Substitutions in a nanobody against a plasmid stabilization protein

The target is a plasmid stabilization protein from Bacteroidota, possibly a single domain of it: MKIKPFSTELSDEAEADFDKSYEFYYQDSPKVADTLFIRINLSFENIKQNPKSFPVAHKDVRKYVVKKFPFVIYYRIVDAVIQVAAIFHTSRNSEIWDERI

The starting binder is a nanobody of 121 residues: QVQLQESGGGLVQPGGSLRLSCAASGRITNLVLSSWFRQAPGKEREFVATAFVAGGRTFYADSVQGRFTVSRDNAKNTVYLQMNSLKPEDTAVYYCAIFIRVTPRNADVYWGQGTQVTVSS

Structure prediction before any mutation:
């Protein structure tokens, strides 16, 4: 029996989250901006390998704390798709539950 | 489909040098970057160095800055890690990874099998 691997999809809002943070860091440090790209994509891989291993934050949305970088990823699981709802710096106390979920 | 093989590890004395290679095979399109990571026994895998394909950008973990140099041979789909002034703390299994772009913000990551580097007198 074949099991399809998980894939990752970013919502438009999550793509905007990434772009805003990337551009913010790039102005002063391309290294930090590039670290954001690398750490986020390593996180997607970790989530795909164990999608249900990370804590539920609200309803069906789970929270993944990015390793060695001050970001969190909010996602849900729909079939074989990791749907990324937000990518926030840890300093944001987000109102995500009222706007995106 | 994509496979990575590291080579060049071994035993070396403190202060010595090694050059690691990571050859990628299979169909490789939309390659964004190659990275080196390492994992010492009982520790988590940690970042070492990255080389982006576009723009030739590289960057390093603070612990290896100035001692290690990452480079790419795009024609051979091979990334290298030149390791100089090696310390016992550099002892680890070294893994290469490549990031292949799926969308502008999302990449698939492929890992090699690892090569052992041991720095001891």

The site is mostly helical. The target's F37, I38 and L42 form a hydrophobic patch, with K31 and D34 toward one end of that helix and N41, F44 and E45 toward the other. A second helix contributes E15, F18, D19 and Y22, and a strand contributes T8 and L10. The nanobody meets this surface with all three CDR loops and a few framework residues. Both chains are numbered sequentially, so nanobody positions follow no antibody numbering scheme.

All structures here are computer models, and every effect on binding is predicted from them rather than measured. Each mutant carries one substitution in the nanobody and is compared with the parent, meaning the best design so far.

L33->A, in CDR1, comes out behind in the prediction. Leucine lies against the target's F37 and I38, whereas alanine only grazes I38. The nanobody's F52, R57 and F59 pick up contacts nearby, but its R105 loses a salt bridge to the target's E15. Lost hydrophobic contact may contribute, although the changes spread well beyond the substituted residue. The starting design remains the parent.

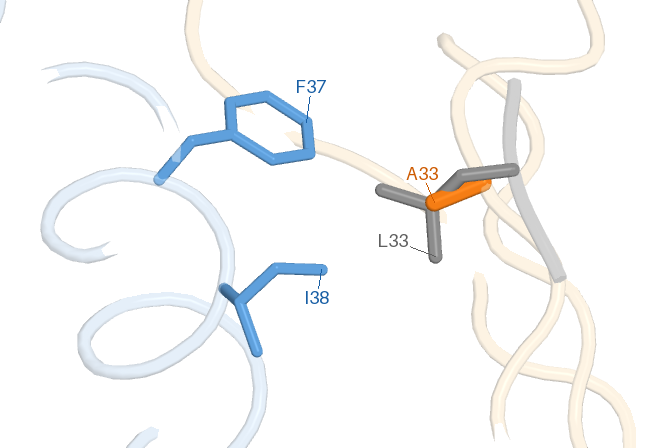
L33->A beside the target's F37 and I38, with the old side chain in gray, the new one in orange and target residues in blue. Each close-up shows one of several predicted models, with close polar atoms joined by dashes; some don't hold up in repeat predictions, and the text doesn't count them.

N106->L, in CDR3, comes out ahead in the prediction. Asparagine donates a hydrogen bond to the backbone of the target's T8 and touches F44. Leucine gives up that bond and rests against both residues, and a nonpolar side chain plausibly suits the neighboring aromatic ring better than an amide does. The nanobody's R105 also moves from the target's E15 toward Y22 and E23. This mutant becomes the parent.

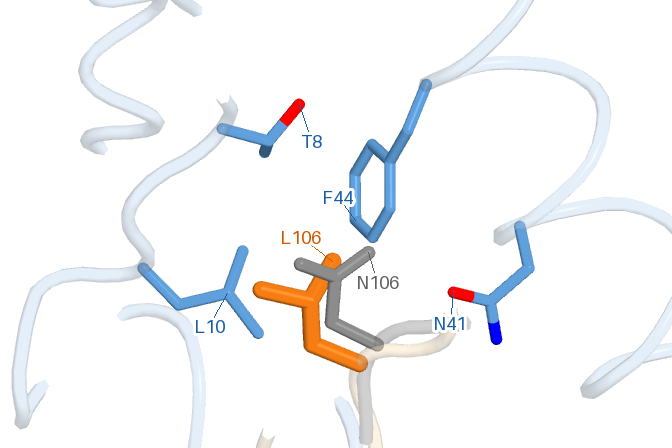
N106->L with the target's T8, L10, N41 and F44.

With L33->W, the prediction puts the mutant far behind. Tryptophan keeps leucine's contact with the target's F37 but loses I38, and the nanobody's F99 comes off I38 too. The large, rigid indole probably does not fit here without disturbing the packing around it. L33 stays.

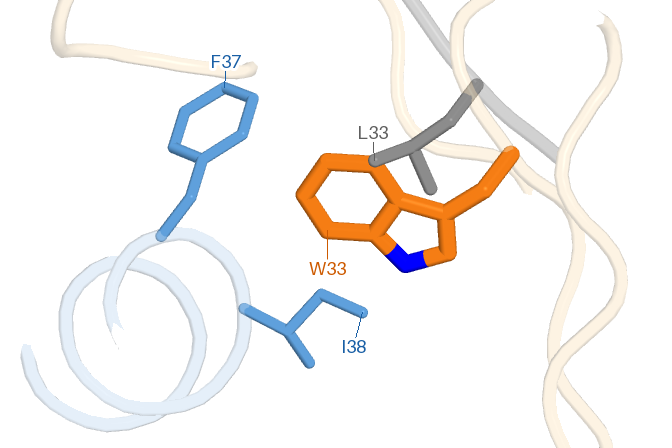
L33->W next to the target's F37 and I38.

F99->H, in CDR3, also comes out far behind. Phenylalanine spans the target's I38, N41 and L42, while histidine touches F37 and N41 and leaves both aliphatic residues. The nanobody's framework residue W111 loses L42 as well. A smaller, polar ring appears to be a poor cover for this hydrophobic surface, and the substitution is dropped.

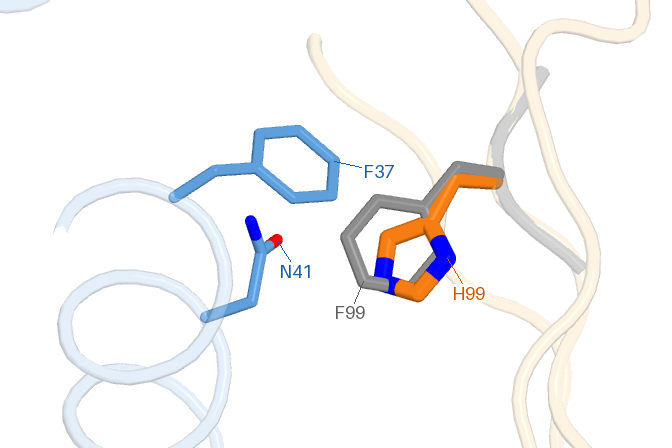
F99->H near the target's F37 and N41, with the old binder laid onto the new pose.

T50->M leaves the mutant behind the parent in the prediction. Both side chains at this CDR2 position touch the target's I38, so the longer one finds no new partner. Meanwhile the nanobody's F59 loses I38 and its L33 loses the target's F37. Methionine may crowd its neighbors, and new contacts from CDR3 do not make up the difference.

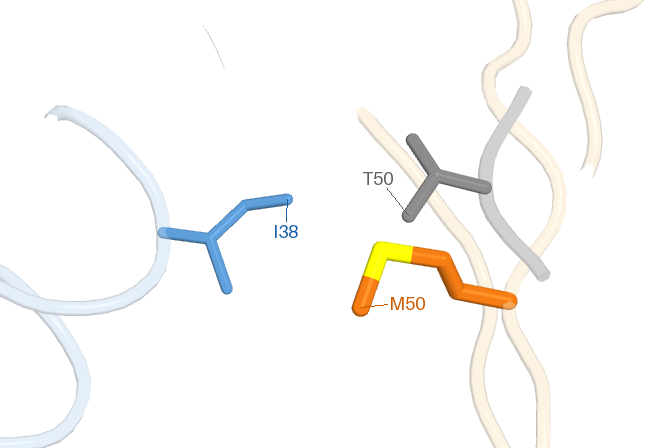
T50->M against the target's I38.

The L33->M mutant comes out far behind in the prediction. Methionine touches the target's I38 and L42 in place of F37 and I38, and the whole nanobody shifts. Its framework residues E44, R45 and F47 reach the target's N50, Q49 and L42, while its T50 and F99 leave I38. Together with the tryptophan result, this suggests that the position has little room for anything reaching farther than leucine.

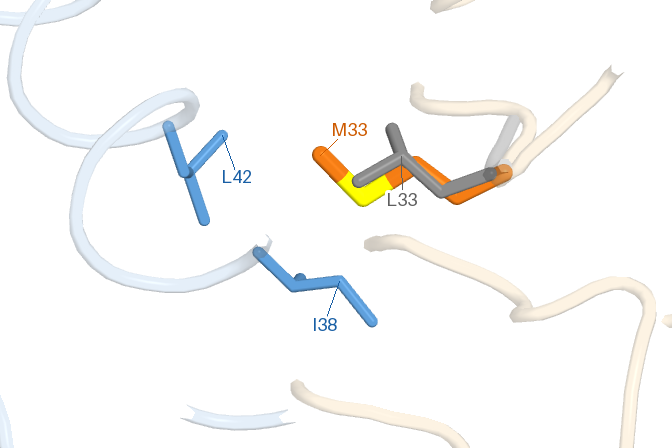
L33->M with the target's I38 and L42, the old binder laid onto the new pose.

L33->A, now made in the parent that carries L106, comes out about level. Alanine again loses the target's F37 and only brushes I38, though this time the nanobody's F52 moves onto F37 and may compensate. The contacts do not settle why the two backgrounds respond differently. Shortening this residue is evidently less costly than lengthening it, but it brings no gain, so leucine stays.

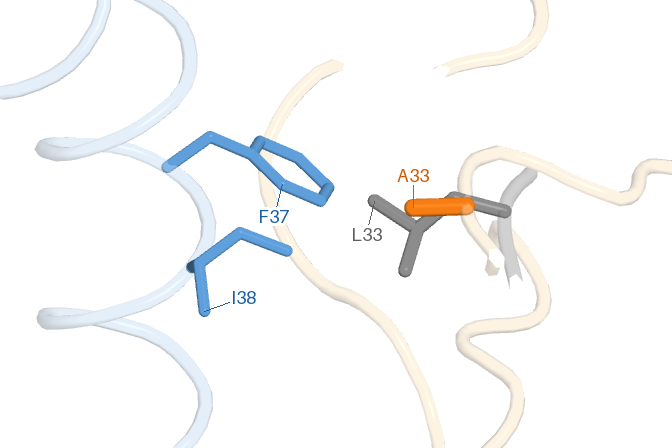
L33->A in the L106 background, beside the target's F37 and I38.

R105->W, in CDR3, comes out ahead in the prediction. Arginine lies against the target's F18 and Y22 and forms salt bridges with D19 and E23. Tryptophan gives up the charge pairs and contacts F18, D19, Y22 and F37, keeping the backbone hydrogen bond to N41. Although acidic residues border this spot, its aromatic lining seems to matter more: exposed salt bridges compete with water, whereas a broad ring can bury nonpolar surface on both helices. The new parent carries L106 and W105.

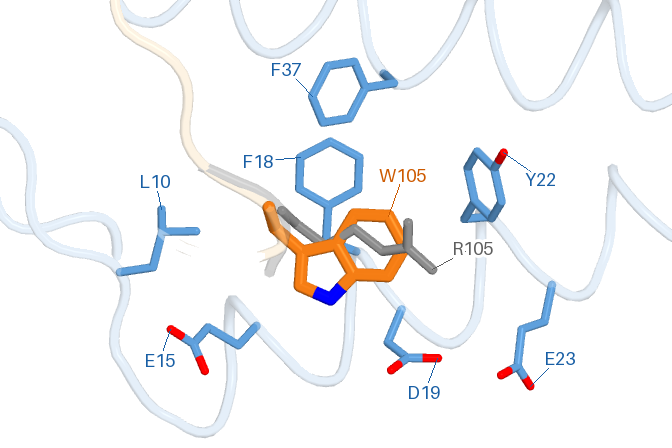
R105->W among the target's L10, E15, F18, D19, Y22, E23 and F37.

P104->A makes little difference to the prediction. This CDR3 proline only skims the target's F37, and alanine has no consistent contact at all. The loop apparently does not depend on proline's rigidity to place its neighbors. With nothing gained, the parent is unchanged.

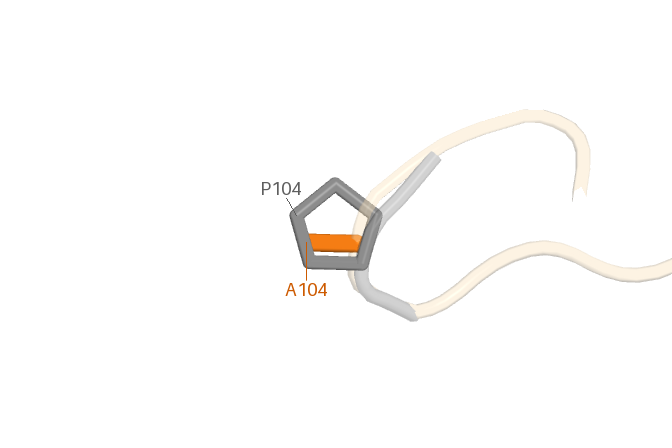
P104->A, with no target residue close enough to be drawn.

F99->R comes out far behind, and the model cannot place this mutant on the target with confidence. There are therefore no reliable new contacts to compare with phenylalanine's hold on the target's I38, N41 and L42. A likely difficulty is that arginine brings a charge to a largely nonpolar patch.

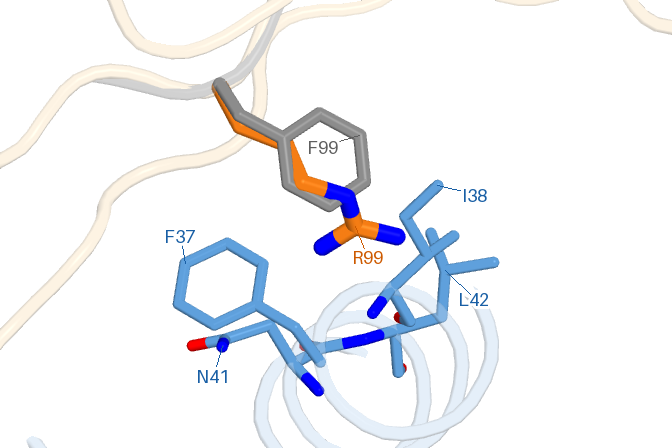
F99->R laid onto the parent's pose, with the target's F37, I38, N41 and L42.

F99->L falls far behind in the prediction as well. Leucine retains the target's I38 but reaches neither N41 nor L42. The nanobody's V32 and L33 also lose the target's F37, and its T50 loses I38. Hydrophobicity alone is thus not enough. The histidine, arginine and leucine mutants together point to a need for a broad, flat, nonpolar side chain, and F99 is kept.

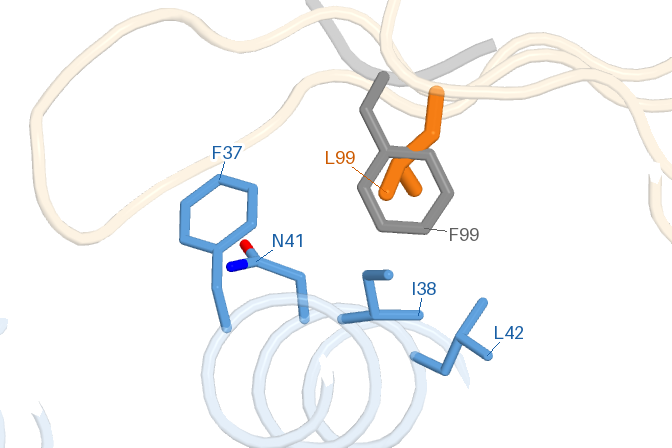
F99->L with the target's F37, I38, N41 and L42.

W105->I comes out behind the parent. Isoleucine keeps the backbone hydrogen bond to the target's N41 and the contact with F18, but it sits toward L10 and E15 and lets go of D19, Y22 and F37. This supports the inference that tryptophan's advantage lies in its size and shape, which let it bridge aromatic residues on two helices.

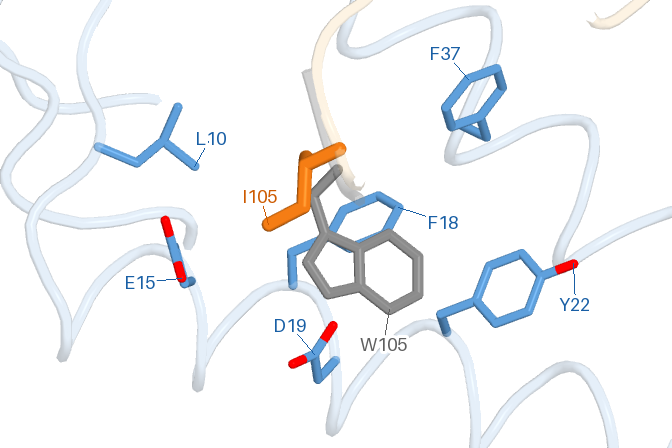
W105->I among the target's L10, E15, F18, D19, Y22 and F37.

For V109->R, in CDR3, the prediction places the mutant far behind. Valine touches the target's L42 and E45. Arginine forms a salt bridge with E45 but leaves L42, while the nanobody's D108 loses its salt bridge to the target's K48 and W105 slips off Y22 and F37. The new charge pair seems a poor exchange for hydrophobic packing and a well seated loop, so valine stays.

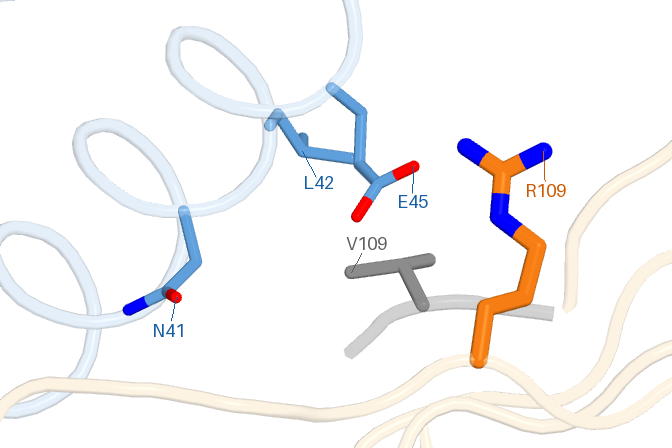
V109->R beside the target's N41, L42 and E45.

R101->N comes out roughly even with the parent. Arginine and asparagine both make only glancing contact with the target's F37, and the nanobody's V32 loses its contact with that ring at no clear cost. This CDR3 side chain appears to contribute little directly, and the substitution is not carried forward.

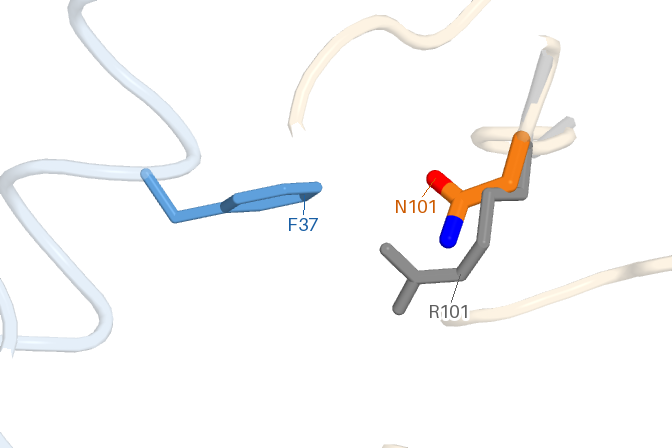
R101->N near the target's F37.

A107->H, also in CDR3, ends up behind in the prediction. Alanine's backbone forms a hydrogen bond with the target's N41. Histidine keeps it, adds a side-chain hydrogen bond to N41, and presses against N41 and F37. The contacts alone do not explain the setback, though a bulky polar ring may be costly to accommodate so close to the helix. A107 is retained.

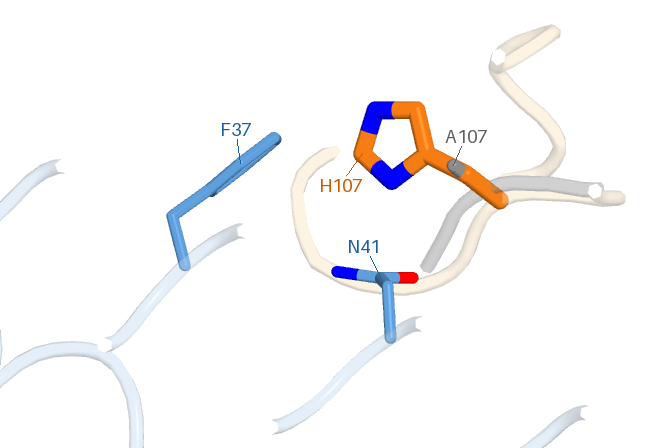
A107->H with the target's F37 and N41.

R57->F, in CDR2, comes out far behind. Arginine forms a salt bridge with the target's D34, whereas phenylalanine finds no lasting partner. At the other side of the interface, the nanobody's W105 loses the target's Y22 and F37. Unlike position 105, this position seems to offer an aromatic ring nothing in return for the lost charge, so arginine stays.

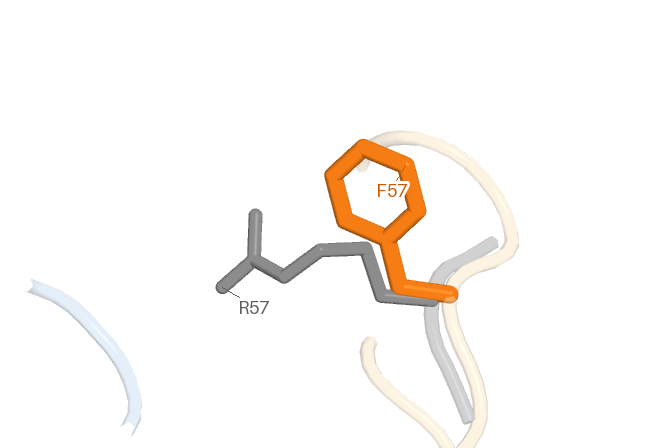
R57->F with the old binder laid onto the new pose and no target residue close enough to be drawn.

The prediction puts F52->M, another CDR2 substitution, ahead of the parent. Methionine rests on the target's D34, as phenylalanine does. The main change is at the nanobody's R57, which keeps its salt bridge and now also lies against the target's Y26 and P30, with a hydrogen bond to Y26. The slimmer, more flexible methionine may give R57 room to settle. Although the nanobody's D108 loses its salt bridge to K48, this mutant becomes the parent, carrying M52, W105 and L106.

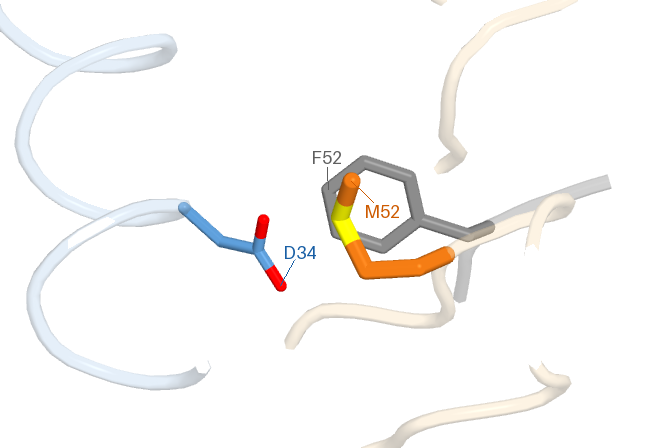
F52->M against the target's D34.

A107->K comes out far behind in the prediction, and no dependable pose emerges for it. In the parent, alanine sits against the target's F37 while its backbone bonds to N41. Considered alongside histidine, lysine suggests that this snug position has little tolerance for large polar side chains.

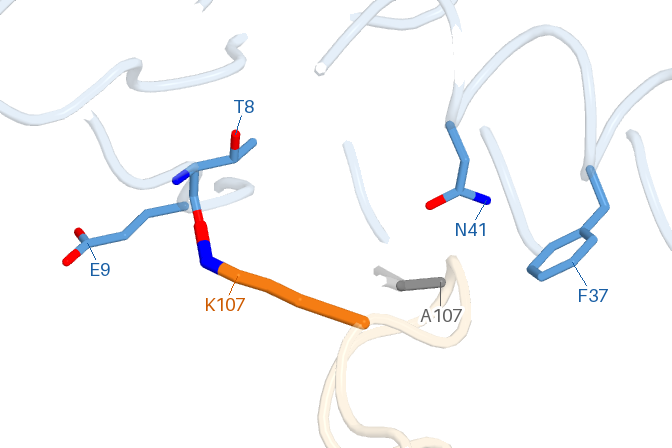
A107->K with the target's T8, E9, F37 and N41.

V32->A, in CDR1, comes out about level with the parent. Alanine still touches the target's F37, as valine does, and the nanobody's R101 gains contact with that ring while A107 loses it. Valine's extra bulk seems to add little here. The parent is kept.

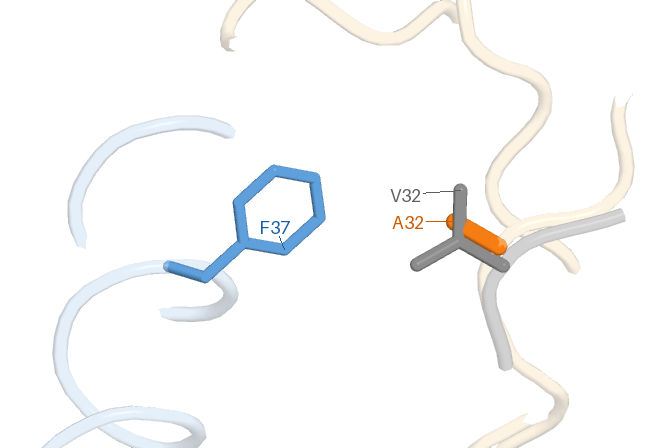
V32->A next to the target's F37.

The best design overall combines F52->M, R105->W and N106->L. It comes out far ahead of the starting nanobody in the prediction, and its interface is modelled with confidence.

Its sequence is: QVQLQESGGGLVQPGGSLRLSCAASGRITNLVLSSWFRQAPGKEREFVATAMVAGGRTFYADSVQGRFTVSRDNAKNTVYLQMNSLKPEDTAVYYCAIFIRVTPWLADVYWGQGTQVTVSS

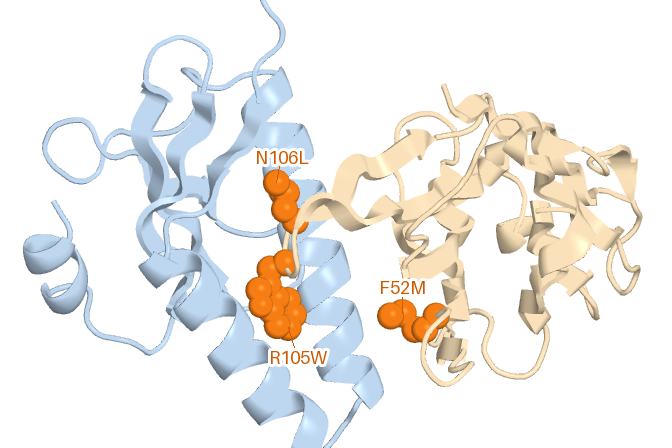
The final complex, with the target in pale blue, the nanobody in pale orange and the side chains that differ from the start as orange spheres.

The predictions favor a binder that covers the target's F37, I38 and L42 with closely fitted nonpolar side chains. The nanobody's F99 is central to that cover, and neither a polar ring, a charged chain nor a smaller aliphatic group replaces it. Around it, they favor modest sizes: leucine at 33, threonine at 50 and valine at 109. In CDR3, they also favor a large aromatic at 105 to span the target's F18, Y22 and F37, a hydrophobic residue at 106 against T8 and F44, and a small residue at 107, with the backbone at 105 and 107 bonded to the target's N41. In CDR2, the preferred arrangement is arginine at 57, paired with the target's D34 and reaching Y26, beside a flexible methionine at 52.

The nanobody's positions 32, 101 and 104 appear tolerant of the smaller residues tried. What the predictions disfavor is extra length or bulk at 33, 50 and 107, polarity at 99, loss of the arginine at 57, and trading hydrophobic packing at 109 for a salt bridge.